The surface the binder covers is a mostly hydrophobic patch on a toxin from Cyclobacteriaceae, where the end of a helix and the loop after it meet the strands of a small sheet. The binder is a 79-residue helical minibinder that lies across this patch with its second and third helices. Every structure and every outcome here is computed, not measured in an experiment.

Target: MGDYKLSNAAKRDLSSIYEFGIETFGIHQARIYLNKLHKAFLILAENRELGHDVSEFAEGLRRYIFDSHAIFYLPIDSGVFIVRVLGQQMDYKKHIK

Starting design: SISKEKIKKLREEFEKDMDEVKELAKKGDLKKKQELLKKLLKKYNDFAKELVEAIKNNPELMDAAEEFLAQYIAALAAQ

In the starting model, binder L41, N45, Y72, L76 and Q79 gather around target F57. Binder I73 reaches L61, F72, V83 and R84, and A77 also rests on F72. Binder E66 hydrogen-bonds to the backbone of target N8, and the backbone of binder A70 hydrogen-bonds to target R84. This design is the first template.

Relative to the template, A74D/A75P/A77L is predicted to weaken the association with the target, by a wide margin. All three positions are in helix 3. In the template, A77 sits against target F72, A74 only grazes R84 and L86, and A75 has no lasting contact. The variant yields no pose the model trusts, so its new contacts can't be read. Proline tends to disrupt helices, which may contribute, but the three changes aren't separated. The template stays.

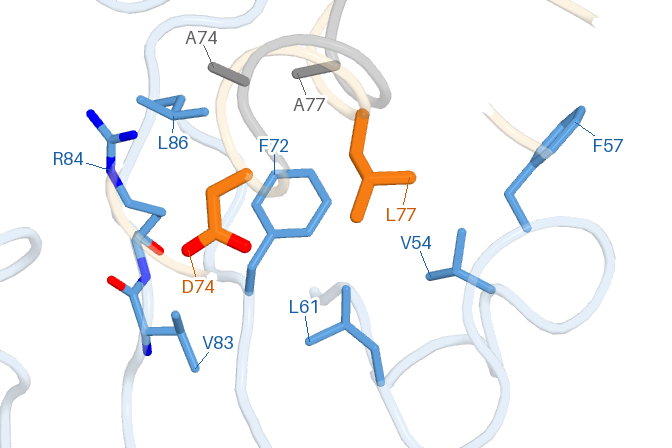
A77L and A74D laid onto the earlier design's pose, near target F57, F72, R84 and L86, with the old side chains gray, the new ones orange and the target's residues blue. Only one of the repeated predictions is pictured each time, with dashes for its possible hydrogen bonds; a bond that most other predictions lack is treated as absent in the text.

Swapping in A48V is predicted to leave the binder a stronger binder of the target. A48, in helix 2, has no lasting contact with the target, while V48 rests against target A58. Binder N45 loses its hydrogen bond to the backbone of F57. The larger hydrophobic side chain probably adds useful cover over A58. V48 is carried into the new template.

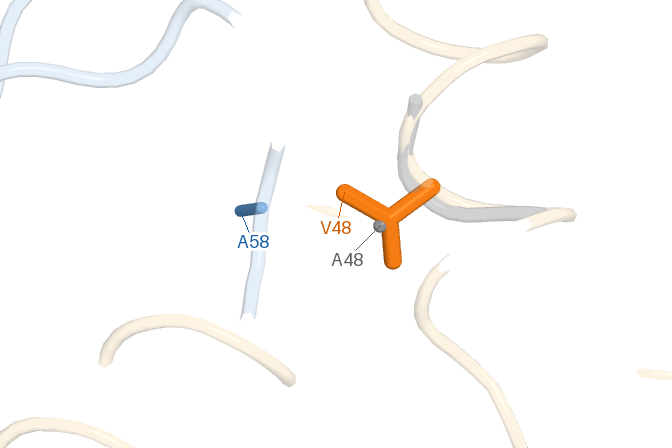
A48V beside target A58.

The interaction made by the I73V variant is predicted to keep the strength of the template. I73, in helix 3, touches target L61, F72, V83 and R84; V73 keeps all of these but V83. Binder E67 gains a salt bridge with target R12, while binder I55 lets go of L74. Valine is slightly smaller but still hydrophobic, which probably explains why so much of the contact survives. The template keeps I73.

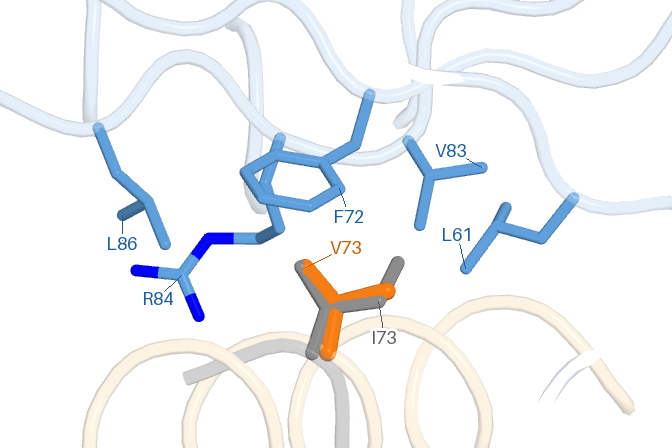
I73V among target L61, F72, V83 and R84.

The L41S/L76R variant looks like a better binder than the template, as modelled. L41, in helix 2, packs against target F57, and S41 has no lasting contact there. L76, in helix 3, packs on V54 and F57; R76 stays on F57 and its side chain hydrogen-bonds to the backbone of E56. The whole pose moves: E67 gains its salt bridge with target R12, while N45 and Y72 each lose a contact with F57. Arginine can form a hydrogen bond that leucine can't, a likely advantage, though the two changes aren't tested apart. Both enter the template.

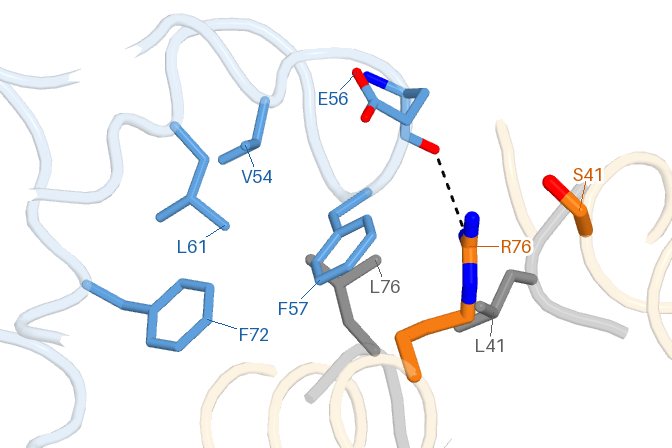
L76R and L41S near target V54, E56 and F57.

Relative to the template, V52Y/A77Y is predicted to weaken the association with the target. V52, in helix 2, packs on target L74; Y52 keeps that contact and adds a hydrogen bond to the backbone of P75. Y77, in helix 3, extends the F72 contact to F57, A70 and L86 and hydrogen-bonds to the backbone of G87. Binder M62 loses F81. The variant gains more contacts than it loses, so the contacts don't explain the result. The template stays.

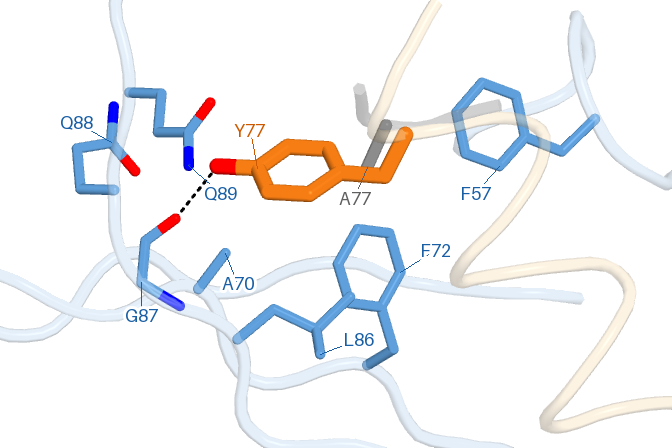
A77Y near target F57, F72, L86 and G87.

Swapping in K56A/E66L/I73V is predicted to leave the binder a far weaker binder of the target. K56, in helix 2, only grazes target P75. E66, in helix 3, packs on S7 and F81 and hydrogen-bonds to the backbone of N8. No reliable pose emerges for the variant. Leucine can't replace glutamate's side-chain hydrogen bond, a possible reason. I73V alone was neutral on an earlier template, so suspicion falls more on the other two changes. None is kept.

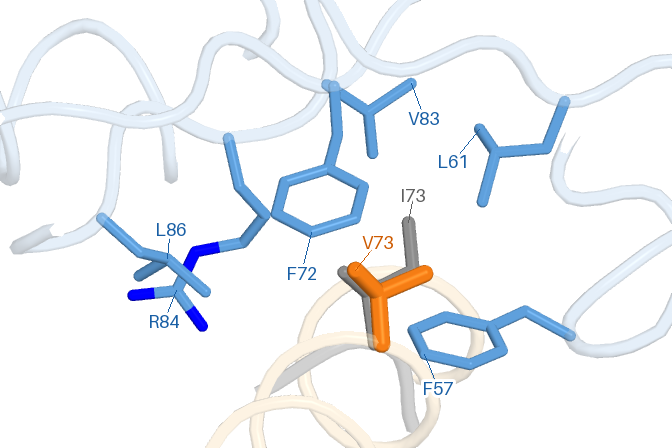
I73V laid onto the earlier design's pose, near target L61, F72, V83 and R84.

The interaction made by the V52D/I73F/R76I variant is predicted to lose a great deal of strength against the template. In the template, V52 packs on target L74, I73 covers L61, F72, V83 and R84, and R76 rests on F57 while bonding to the backbone of E56. The variant has no dependable pose. Aspartate puts a charge where valine met a hydrophobic residue, and isoleucine can't make arginine's hydrogen bond; either could hurt, but the changes come together. The template is unchanged.

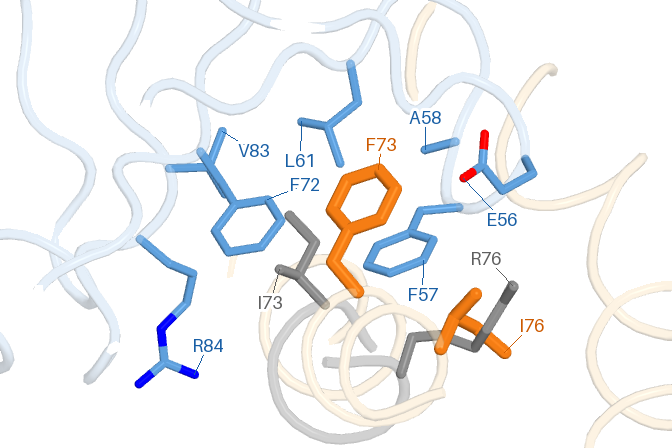
I73F and R76I laid onto the earlier design's pose, near target E56, F57, L61 and F72.

The V52A/E66N variant looks like a far worse binder than the template, as predicted. V52 again starts on target L74, and E66 on S7 and F81 with its hydrogen bond to the N8 backbone. The model settles on no confident arrangement for the variant. Alanine offers less hydrophobic surface than valine, and asparagine lacks glutamate's charge, so either change may be costly. Neither is carried forward.

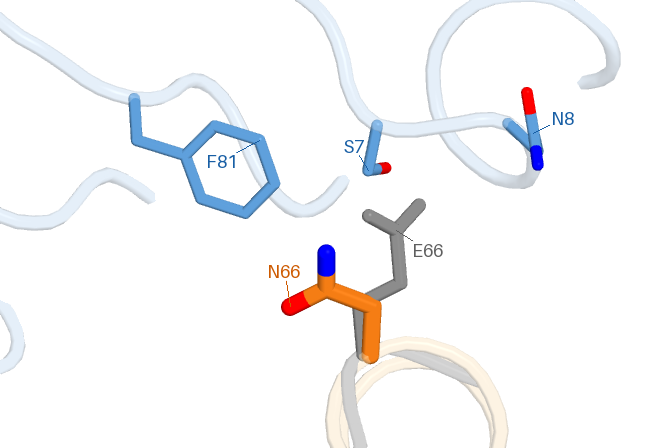
E66N laid onto the earlier design's pose, near target S7, N8 and F81.

Relative to the template, Q71D/I73V is predicted to strengthen the association with the target. Binder residue 71, in helix 3, only grazes target R84 both before and after. V73 keeps L61, F72 and R84 and gives up V83. Aspartate's negative charge probably suits the neighborhood of positively charged R84. I73V was neutral alone, which hints at Q71D, but on a different template, so the credit stays shared. Both changes join the template.

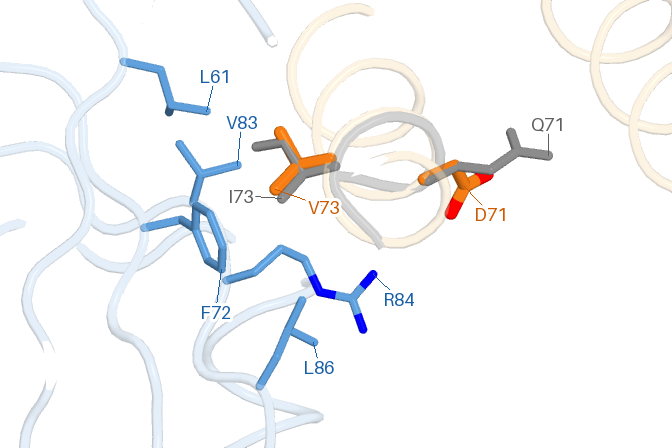
I73V and Q71D near target L61, F72, V83 and R84.

Swapping in Q34K/L51N/V52A is predicted to leave the binder a much weaker binder of the target. All three residues are in helix 2, and only V52 touches the target in the template, at L74; A52 loses that contact. The pose shifts. S41 and Y72 gain hydrogen bonds to the backbone of F57, but V48 leaves A58, and both I55 and M62 leave F81. The lost hydrophobic packing probably outweighs the new bonds. The template stays.

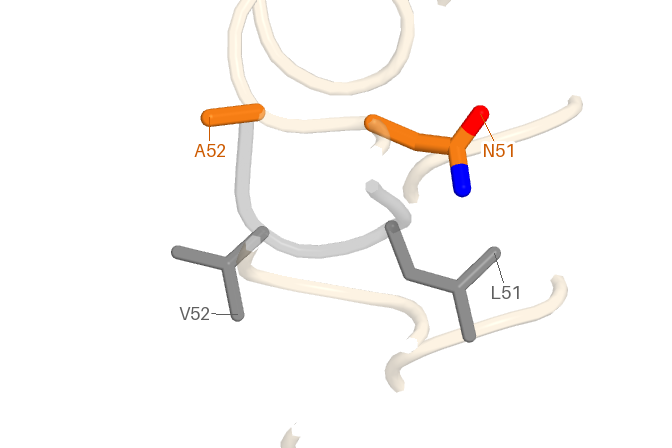
V52A and L51N, with the old binder laid onto the new pose; no target residue is close enough to be drawn.

The interaction made by the L51N/I55L/Y72I variant is predicted to gain strength over the template. Residue 51 has no lasting target contact either way, I55 gives up L74 and F81 when it becomes leucine, and residue 72 grazes F57 throughout. The pose shifts again: V48, V52 and M62 lose their target contacts, while S41 hydrogen-bonds to the backbone of F57, N45 to that of E59, and Y44 packs on A58. These polar contacts may compensate for the lost packing, though the changes aren't separated. L51N also appeared in the previous variant, so its effect seems to depend on its company. All three changes enter the template.

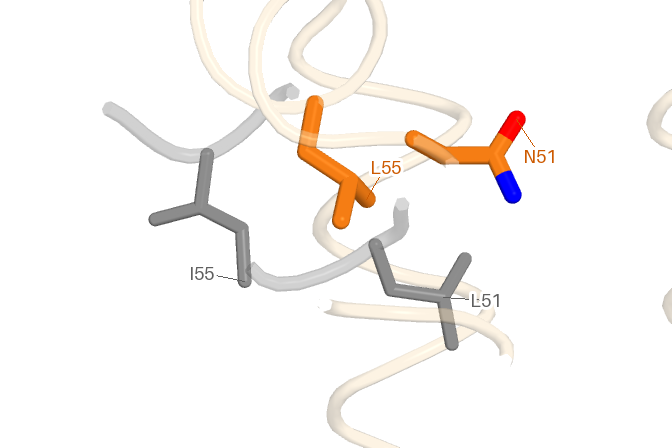
I55L and L51N, with the old binder laid onto the new pose; no target residue is close enough to be drawn.

The E66Y/A74R variant looks like a far worse binder than the template, according to the model. E66 now packs on target F81, and A74 still only grazes R84 and L86. The variant gives no trustworthy pose. Arginine at 74 would bring positive charge near R84, a plausible problem, but aspartate at 74 also sat in a losing combination, so charge alone can't settle it. The template keeps E66 and A74.

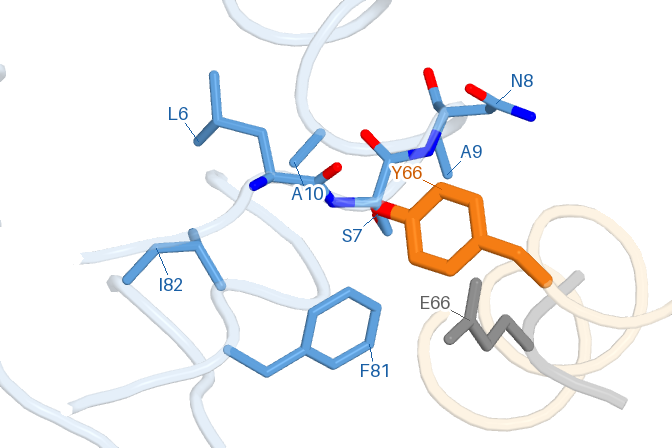
E66Y laid onto the earlier design's pose, near target S7, N8 and F81.

Relative to the template, S1D/V52A/R76K is predicted to weaken the association with the target. S1, in the leading loop, and V52 have no lasting target contact before or after. K76 keeps arginine's packing on F57 and its hydrogen bond to the backbone of E56, and V73 even gains F57. The contacts don't explain the drop, and the changes aren't isolated. The template stays.

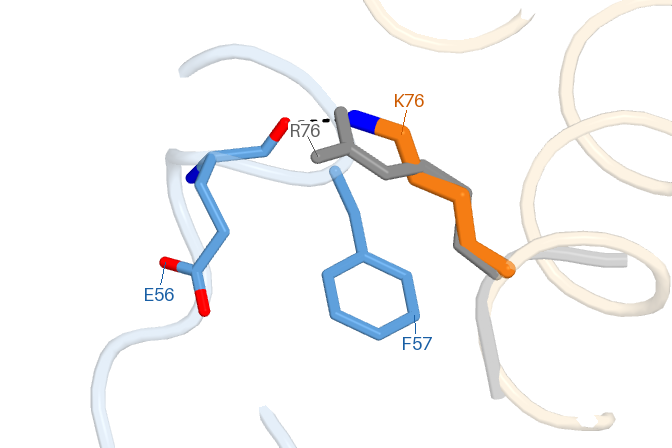
R76K near target E56 and F57.

Swapping in S41K is predicted to leave the binder a far weaker binder of the target. S41 hydrogen-bonds to the backbone of F57; K41 bonds to the backbone of S55 instead and packs on E56 and A58. Meanwhile Y44 loses A58 and N45 loses its bond to the backbone of E59. The longer lysine probably disturbs these neighbors. S41 remains.

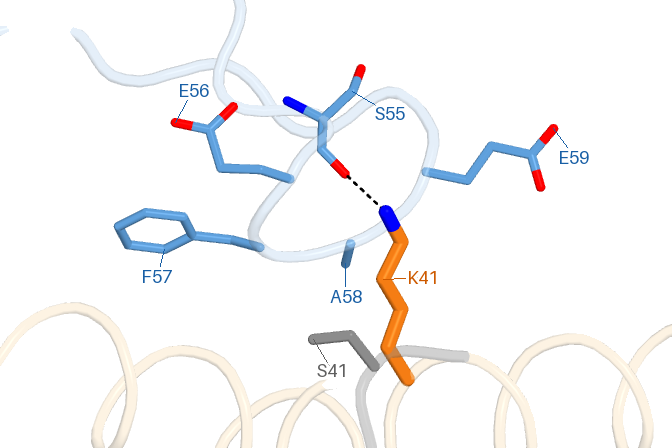
S41K near target S55, E56, F57 and A58.

The interaction made by the E66I/V73F variant is predicted to lose much of its strength against the template. E66 packs on F81, and V73 on L61, F72 and R84. No confident pose is found. Phenylalanine may be too large for the space valine fills, and isoleucine removes glutamate's charge, but the two effects can't be told apart. The template is unchanged.

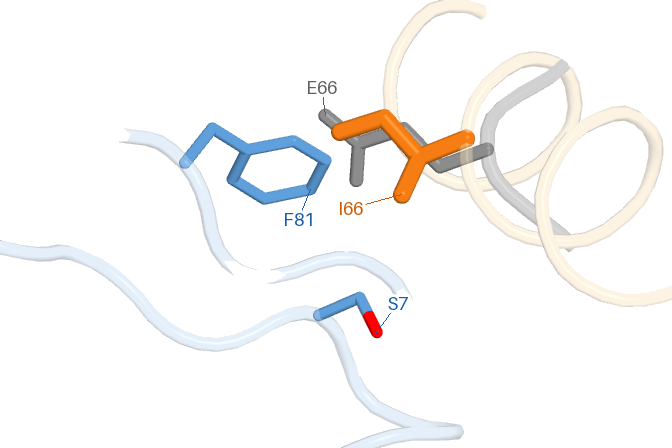
E66I laid onto the earlier design's pose, near target S7 and F81.

The L69Q variant looks like a far worse binder than the template, as predicted. L69, in helix 3, packs on target V83, and the variant has no pose the model can support. As the only change, L69Q carries the whole loss; polar glutamine is probably a poor match for hydrophobic V83. L69 stays.

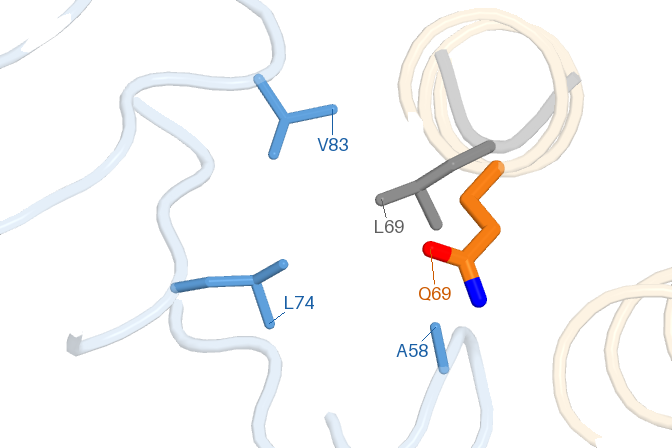
L69Q laid onto the earlier design's pose, near target A58, L74 and V83.

The overall best is the template set by L51N/I55L/Y72I, which also carries L41S, A48V, Q71D, I73V and L76R. It is predicted to bind far better than the starting design, with a confident modelled interface.

Final design: SISKEKIKKLREEFEKDMDEVKELAKKGDLKKKQELLKKLSKKYNDFVKENVEALKNNPELMDAAEEFLADIVAARAAQ

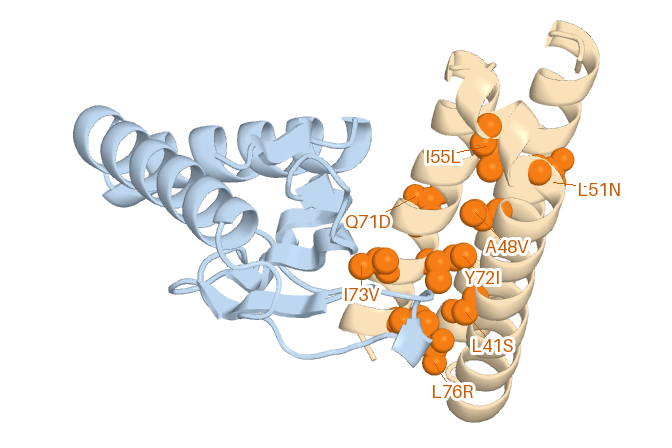
The whole final complex, with the target pale blue, the binder pale orange and the side chains that differ from the start as orange spheres.

The predictions favor a binder whose third helix carries most of the interface. Position 69 wants a hydrophobic side chain against target V83; the loss with glutamine is the clearest lesson here, because it was tested alone. Position 73 suits valine or isoleucine over L61 and F72, while phenylalanine appears only in losing combinations. Position 77 does well with small alanine on F72; leucine and tyrosine both fare worse, though always with other changes. Glutamate is the safe choice at 66, since leucine, asparagine, tyrosine and isoleucine all sit in variants that fall far behind, again never alone. E67, never changed, pairs with R12, and A70 uses its backbone to hold R84.

Around F57, position 76 favors arginine, which packs on F57 and bonds to the backbone of E56. Lysine keeps those contacts but appears in a weaker combination. On helix 2, small, polar S41 is favored over lysine, and Y44 and N45 reach A58 and the backbone of E59. Valine at 48 helps when tested alone, though its contact with A58 is gone in the final pose. Valine is also worth keeping at 52: alanine, aspartate and tyrosine all appear only in losing variants, for reasons the final contacts don't show. What to avoid, then, is polarity against V83, bulk at 73 and 77, and the loss of glutamate at 66, with the last two held more loosely because those changes never came alone.